Antibody Fv design against a Burkholderiales RidA family protein

The target was a RidA family protein from Burkholderiales, possibly a single domain of it. The binder was an antibody Fv, with its heavy chain (HC) and light chain (LC) each numbered sequentially.

Target sequence: MTESSKQPSTGGHYSLWRRAGGLIFVAGQVPRDPERNIIGDTIEEQTTAVLNNLRLVLEDAGTDFSRLVRVQVYLSDIGEFQRFNTVYAQVIGTAAPVRTTIGCALNGVRIEIDAVAEPGDAPIRPAVNS

Starting design: VH: QVQLQQSGGGLVQPGGSMKIFCAASGFTETLLLMDWVRQSPEKGLEWVAEILSEKFGGETYYAESVKGRFTITRDDSKSRMSLQMNSLRAEDTGIYYCSGKDNYGRYWGQGTTVTVSS VL: DIQLTQTPLSLPVSLGDQASISCRSSQSSKYDEYYAKAHWYLQKPGQSPKLLIYKTSDRASGVPDRFSGSGSGTDFTLKISSVEAEDLGVYFCSQYARSLTFGGGTKLEIK

This is the structural model for those sequences.
Amino acid sequence: MTESSKQPSTGGHYSLWRRAGGLIFVAGQVPRDPERNIIGDTIEEQTTAVLNNLRLVLEDAGTDFSRLVRVQVYLSDIGEFQRFNTVYAQVIGTAAPVRTTIGCALNGVRIEIDAVAEPGDAPIRPAVNS
Amino acid sequence: QVQLQQSGGGLVQPGGSMKIFCAASGFTETLLLMDWVRQSPEKGLEWVAEILSEKFGGETYYAESVKGRFTITRDDSKSRMSLQMNSLRAEDTGIYYCSGKDNYGRYWGQGTTVTVSS
Amino acid sequence: DIQLTQTPLSLPVSLGDQASISCRSSQSSKYDEYYAKAHWYLQKPGQSPKLLIYKTSDRASGVPDRFSGSGSGTDFTLKISSVEAEDLGVYFCSQYARSLTFGGGTKLEIK
């Protein structure tokens, strides 16, 4: 697998995702298309867009939401937490990664999310001495 | 109305250097990104380099064919972008267009010819 | 790394003919396929490229209704319902995925 793809962002010297130590690390996803146009006006619309971009990157890395381990959420206005969280819960489904959510300055968007996941097709080894 | 106005260009010998310029006017906000695209009969339209606005970190990207030889820069306070071209080769000959993007569209300069010949 | 292949390379027409130009991208990720848009430019001799269609189907300001674009994923089409003399020139498709990429061009010319 290659980690050097710039998908879905067109950013600088970093990978969209990278496999290391048995985990997949995903770069921060924003509610932008490949041409940097903002997708959606509201926190609800932008949360949907960011999570869709995250899903697409996970699929390219051979994994999915059910394998998420950690999610970090950055909001441009922490006062929008509850509105963000409602959409997040609907989209993420039954996945239960650990999560941190903070408010911070963002470049023209309301939300950014990075994540860590397990590989989707890694074999599960049975416990030997359980 | 919005306009990208190019300047510079001309004849240069192989191994030489040249700088070309692109000035933006009539825009209400800083362009999110700006590009150089060149055109030749052999390769058609070929992307050369891109630079993001200072708001997005001013990051630069280059086509593999020019990496290490060309340097793109911009000065958002003067609404200006430039391309420094070093170690020029015959295959760098072409019409160079600047292009810029805002949230509403993509705009093109008029083109400037760079000829690398002995 | 995405290559755009335009067909045909040359399209001879009579004025008033319908014209159709194809653009196909070589490979894309699921992200690229989901968001894929083609932009179309017309370049007349001695001029810079002029935007005709953006986001696959949206006409740029001042572009006549005879121009239409369609497509998704890896396959995109520009159509001209009735070619006029001012439409002659070279048409380029373009995508922005990892970088700004162009097709090789299609010359629309009189038979």
């Amino acid at each position: 697998m290659t980690e050097s793809s710039k998908q879905p962002s067109t950013g600088g010297h970093y990978s969209l995702w990278r496999r290391a130590g048995g985990l997949i690390f995903v770069a921060g996803q924003v509610p932008r298309d490949p041409e940097r146009n903002i997708i959606g006006d509201t926190i609800e619309e932008q949360t949907t867009a960011v999570l869709n971009n995250l899903r697409l990157v996970l699929e390219d890395a051979g994994t999915d939401f059910s394998r998420l381990v950690r999610v970090q959420v950055y909001l441009s206005d922490i006062g929008e937490f509850q509105r963000f969280n409602t959409v997040y819960a609907q989209v993420i489904g039954t996945a239960a990664p650990v999560r941190t959510t903070i408010g911070c300055a963002l470049n023209g968007v309301r939300i950014e999310i990075d994540a860590v996941a397990e590989p989707g097709d890694a074999p599960i080894r049975p416990a030997v001495n359980s | 109305q919005v306009q990208l106005q190019q300047s510079g260009g001309g004849l240069v010998q192989p191994g030489g250097s040249m700088k070309i310029f692109c000035a933006a006017s009539g825009f209400t906000e800083t362009l999110l990104l700006m590009d150089w695209v060149r055109q030749s009969p052999e390769k058609g339209l070929e992307w050369v380099a891109e630079i993001l606005s200072e708001k997005f970190g001013g990051e630069t990207y280059y086509a593999e064919s020019v990496k290490g030889r060309f340097t793109i820069t911009r000065d958002d306070s003067k609404s200006r972008m430039s391309l420094q071209m070093n170690s020029l080769r015959a295959e760098d000959t072409g019409i160079y267009y600047c292009s810029g993007k805002d949230n509403y569209g993509r705009y093109w300069g008029q083109g400037t010819t760079v000829t690398v010949s002995s | 790394d995405i290559q755009l292949t335009q067909t045909p390379l040359s399209l001879p027409v009579s004025l008033g003919d319908q014209a159709s130009i194809s653009c196909r991208s070589s490979q894309s990720s699921k992200y690229d396929e989901y968001y894929a848009k083609a932009h179309w430019y017309l370049q007349k001799p001695g001029q810079s490229p002029k935007l005709l269609i953006y986001k696959t189907s949206d006409r740029a300001s001042g572009v006549p209704d005879r121009f239409s674009g369609s497509g998704s994923g890896t396959d995109f089409t520009l159509k001209i319902s009735s070619v006029e003399a001012e439409d002659l020139g070279v048409y380029f498709c373009s995508q922005y995925a990892r970088s700004l990429t162009f097709g090789g061009g299609t010359k629309l010319e009189i038979k």

The site comprised the target's loop from R32 to I39, a helix spanning N52 to D60, and loops near the N-terminus and around N107. All structures and binding effects described here were computed, not measured. Each trial was compared with the parent, the best design up to that point.

Trial 1 combined HC K101N and LC Y96L. The lysine had packed against target E35 and hydrogen-bonded to N37, and the tyrosine had rested on target P34 and E35. Predicted affinity turned out far lower. No reliable pose emerged, perhaps because shortening both side chains left the central target loop poorly supported.

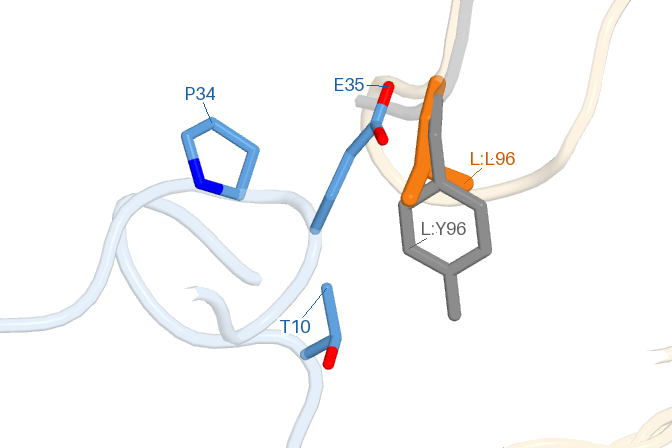
LC Y96L overlaid on the parent's pose near target T10, P34 and E35, with the old side chain gray, the new one orange and target residues blue. Each close-up shows one of several predicted models, with close polar atoms joined by dashes; the discussion ignores those that don't recur across predictions.

Trial 2 made HC K101Y, LC H39K and LC A97Q. Both K101 and H39 had contacted target E35, the histidine through a hydrogen bond, while A97 had grazed target P34. Of the two designs, the parent was by far the better predicted binder. The variant could not be placed with confidence. Disturbing both partners of E35 may have been responsible.

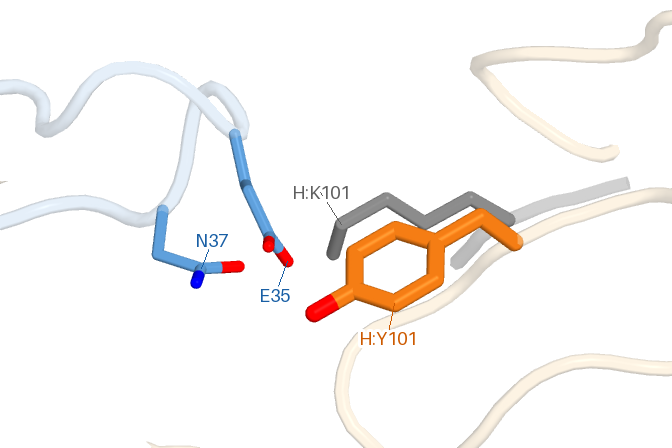
HC K101Y overlaid on the parent's pose, with target E35 and N37.

Trial 3 tested LC K30R in CDR-L1, where the lysine had lain against target E59 and made a backbone hydrogen bond to D60. Modelled affinity stood about level with the parent's, and the parent was retained. Arginine kept that bond and packed on target L56 and D60. Either long, positive side chain apparently suited this acidic end of the helix.

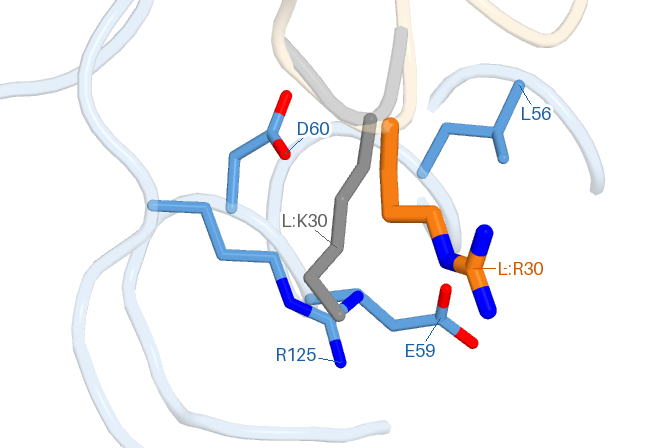
LC K30R near target L56, E59 and D60, with the parent overlaid on the new pose.

Trial 4 brought together LC S29F, Y96H and R98K. Y96 had packed on target P34 and E35, S29 had brushed target D60, and R98 had skimmed target S5 to Q7. Computed affinity came out much lower, with no dependable pose. As in trial 1, position 96 had received a smaller side chain, though the other mutations could also have mattered.

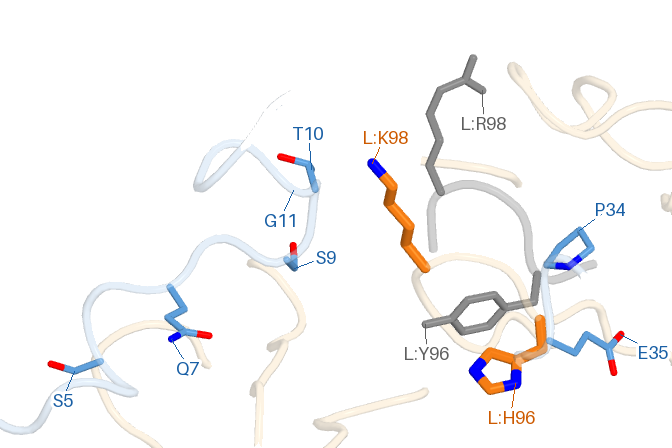
LC Y96H and R98K, with the target's N-terminal loop, P34 and E35.

Trial 5 changed one residue, LC Y31D. The tyrosine had hydrogen-bonded to the backbone of target R32 and packed on P34 and L56. Between parent and variant, the prediction favored the parent. The variant's placement was uncertain, but a short, charged aspartate would probably cover these nonpolar residues poorly and might be repelled by target D60.

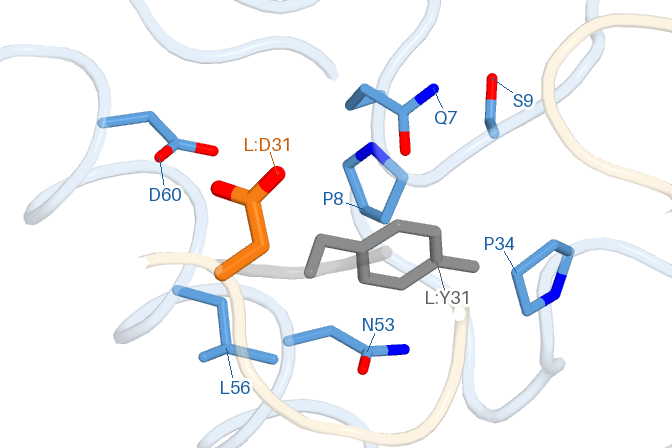
LC Y31D overlaid on the parent's pose, with target P34, N53, L56 and D60.

Trial 6 joined HC K55D with LC K55M and LC A97Y. HC K55 had made a backbone hydrogen bond to target N107, LC K55 had no consistent contact, and A97 had only just reached target P34. Expected affinity stood below the parent's. Without a trustworthy pose, the effects of charge and added bulk could not be separated.

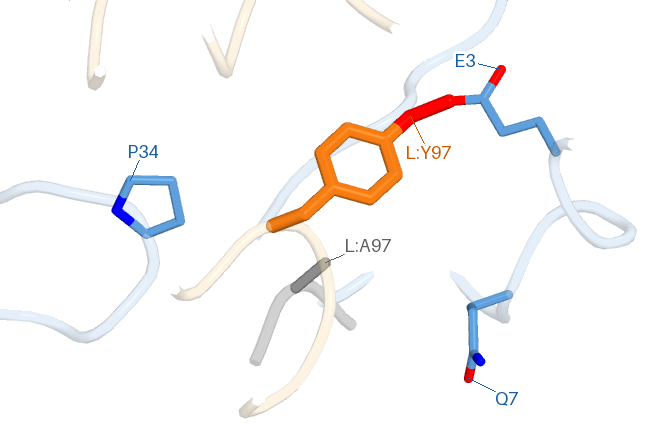
LC A97Y, with target E3, Q7 and P34.

Trial 7 introduced HC F56Y, LC Y31M and LC R98F. F56 had packed on target R32 and N107, Y31 had contacted target R32, P34 and L56, and R98 had grazed the target's N-terminal segment. Predicted affinity turned out higher, and this variant became the parent.

The pose shifted. HC Y56 packed on target R32, I38 and G108, and LC M31 on target N53 and L56. LC F98 lay against target S9 to G11 and P34, with backbone hydrogen bonds to P34 and R36. LC Y96 gained a hydrogen bond to target R36, while HC K55 lost its bond to N107. A closer fit around the central loop plausibly helped, though no single mutation could be credited. Methionine's acceptance suggested that position 31 needed nonpolar reach more than tyrosine's hydrogen bond.

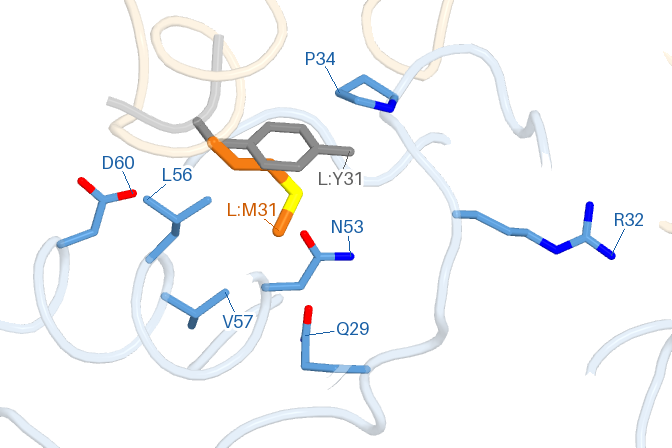
LC Y31M, with target R32, P34, N53 and L56.

Trial 8 applied HC L52Q, HC Y56Q and LC F98V. L52 had packed on target R36, Y56 on target R32, I38 and G108, and F98 on target S9 to G11 and P34. The parent was the stronger predicted binder of the pair. In a shifted pose, Q52 still met target R36 and Q56 hydrogen-bonded to R32 and N107, but V98 merely brushed Q7 and lacked F98's backbone bonds. The new polar contacts seemingly did not replace the aromatic packing.

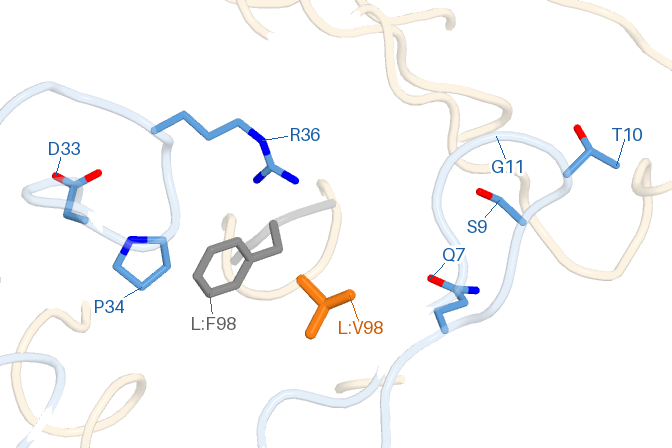
LC F98V, with target Q7, S9 to G11, P34 and R36.

Trial 9 was LC D32V, at a CDR-L1 aspartate that had lightly touched target P8, S9 and P34. Computed affinity stood above the parent's, so the mutation was carried forward. Valine made no steady contact and some packing elsewhere disappeared, so the contacts did not explain the gain. Removing a negative charge near an acidic surface was one possible reason.

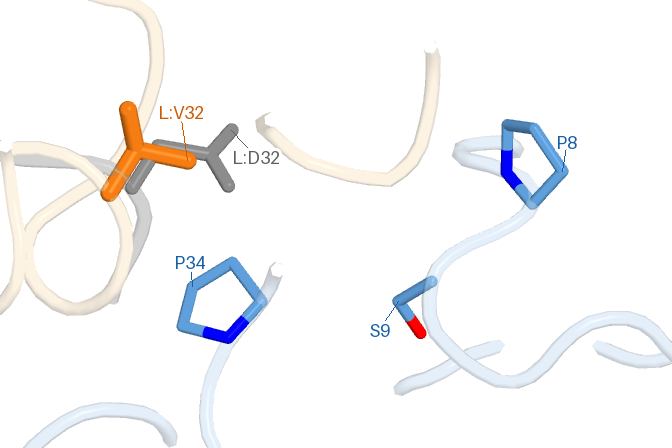
LC D32V, with target P8, S9 and P34.

Trial 10 paired HC E59Y with LC Y96F. The glutamate had scarcely reached target G11, while Y96 had packed on target E35 and hydrogen-bonded to R36. Modelled affinity came out higher, and both mutations entered the parent. HC Y59 hydrogen-bonded to target N107, LC F96 packed on target E35 and R36, and HC K101 no longer packed on E35. The new bond may have helped, and position 96 appeared able to spare its hydroxyl when the ring remained.

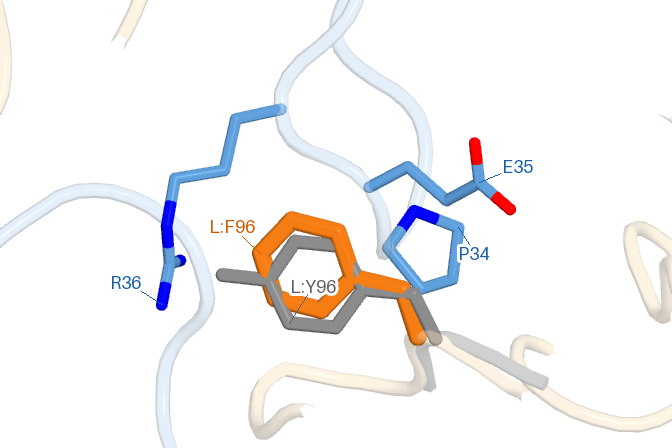
LC Y96F, with target P34, E35 and R36.

Trial 11 made HC L33I and LC Y34Q, whose original side chains had packed on target R36 and L56, respectively. Of the two designs, the parent was predicted to bind far better. Both replacements kept those partners, but LC Y35 lost its packing on target N53. The contacts changed little for so large a drop. Glutamine may have covered the leucine less well, or isoleucine's branching may have disturbed CDR-H1.

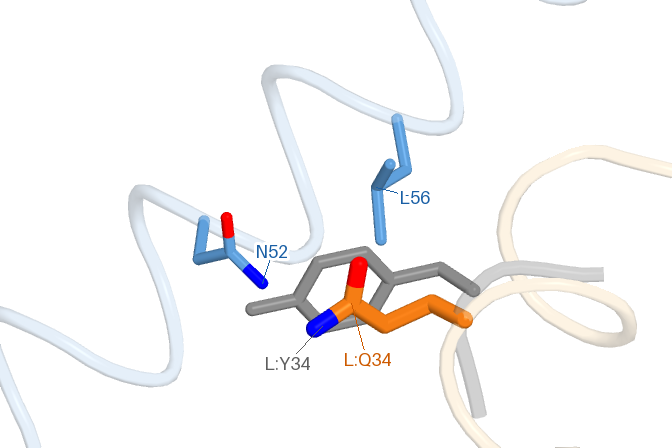
LC Y34Q, with target N52 and L56.

Trial 12 combined HC Y59L, LC Y34F and LC K55Y. Y59 had hydrogen-bonded to target N107, Y34 had rested on target L56, and K55 had lacked a stable contact. Expected affinity stood far below the parent's. The pose moved, HC L59 found no steady partner, and HC L52 left target R36. LC F34 stayed on target L56, while LC Y55 grazed E35. Losing the N107 bond was a plausible cause, though the Y34 hydroxyl might also have mattered.

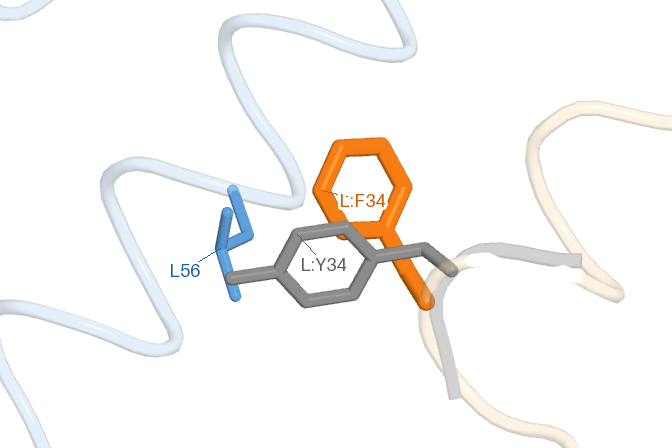
LC Y34F beside target L56, with the parent overlaid on the new pose.

Trial 13 tested LC K37F with LC F98V. K37 had brushed target E35, and F98 had packed on target P34 with backbone hydrogen bonds to P34 and R36. Predicted affinity turned out much lower. F37 packed on target D33 and E35, but V98 only skimmed S9. HC L52 lost target R36, and HC Y56 rearranged. The backbone bonds vanished in both variants with valine at 98, suggesting that the ring helped seat CDR-L3, although F98V was never tried alone.

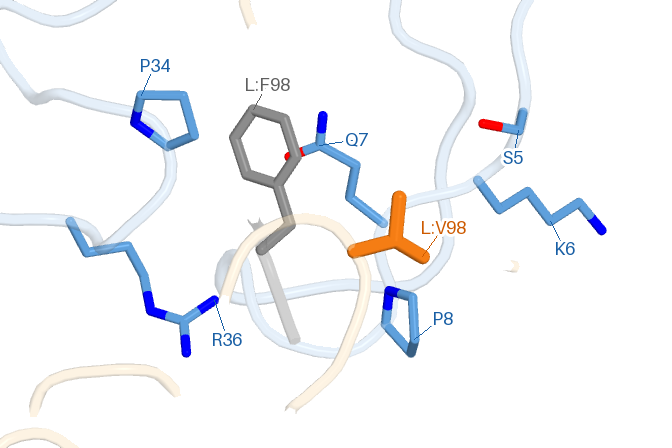
LC F98V, with target S5 to P8, P34 and R36.

Trial 14 introduced HC E50L and LC Y54V. E50 had formed a salt bridge with target R36, and the framework residue Y54 had lightly touched target E35 and N37. The parent was much the better binder by prediction. The variant had no reliable pose. Leucine could not balance the arginine's charge, a likely cost, although Y54V may have contributed.

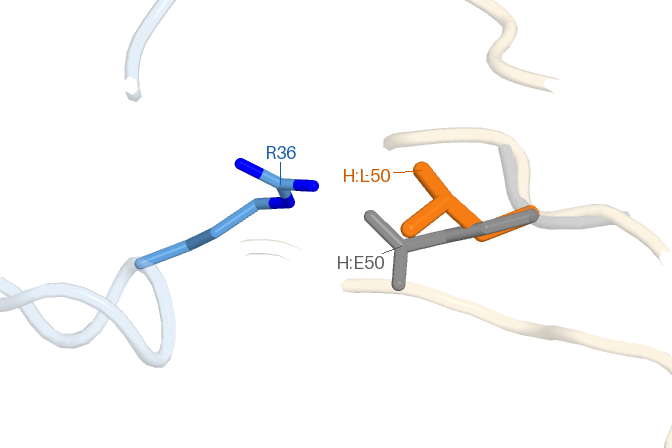
HC E50L overlaid on the parent's pose, with target R36.

Trial 15 changed only LC Y35E. The tyrosine had packed on target D33, P34, I39 and N53 and hydrogen-bonded to N53. Computed affinity stood far below the parent's, and no credible pose was found. Glutamate probably failed to fill the space between loop and helix, while bringing a negative charge toward target D33.

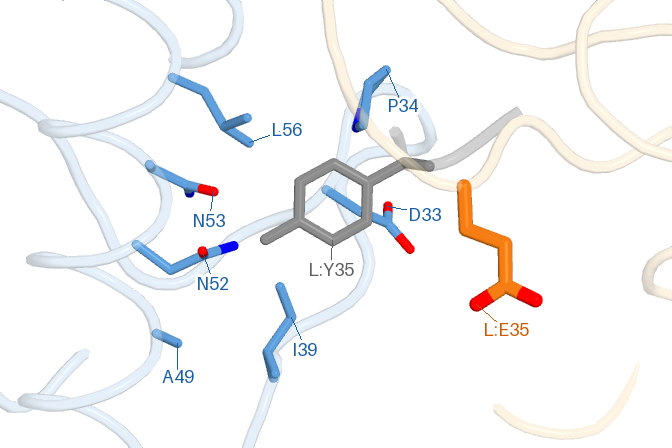
LC Y35E overlaid on the parent's pose, with target D33, P34, I39 and N53.

The best design was that of trial 10, carrying HC F56Y and E59Y and LC Y31M, D32V, Y96F and R98F. It had a confidently modelled interface and was predicted to bind far better than the starting design.

Final design: VH: QVQLQQSGGGLVQPGGSMKIFCAASGFTETLLLMDWVRQSPEKGLEWVAEILSEKYGGYTYYAESVKGRFTITRDDSKSRMSLQMNSLRAEDTGIYYCSGKDNYGRYWGQGTTVTVSS VL: DIQLTQTPLSLPVSLGDQASISCRSSQSSKMVEYYAKAHWYLQKPGQSPKLLIYKTSDRASGVPDRFSGSGSGTDFTLKISSVEAEDLGVYFCSQFAFSLTFGGGTKLEIK

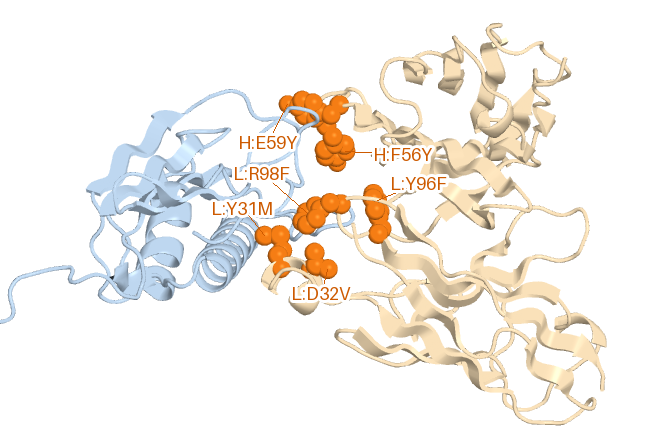
The final complex, with the target pale blue, the binder pale orange and side chains that differ from the start as orange spheres.

Overall, the predictions favored enclosing the target's central loop. Target R36 was met by acidic HC E50, with packing from HC L32, L33, L52 and Y61 and LC F96. LC H39 and HC K101 supplied hydrogen bonds to target E35 and N37, and aromatic LC Y35 and F98 covered target P34. Along the helix, the favored arrangement put LC M31 and Y34 on target L56, with lysine or arginine at LC 30 near target D60. Tyrosines at HC 56 and 59 reached target R32 and N107.

The clearest things to avoid, each supported by a single mutation, were aspartate at LC 31 or 32 and glutamate at LC 35. Less certainly, since these came in combinations, the predictions disfavored smaller side chains at LC 96 and 98, replacing LC Y34 or HC K101, and removing the partners of target R36 and N107 at HC 50 and 59.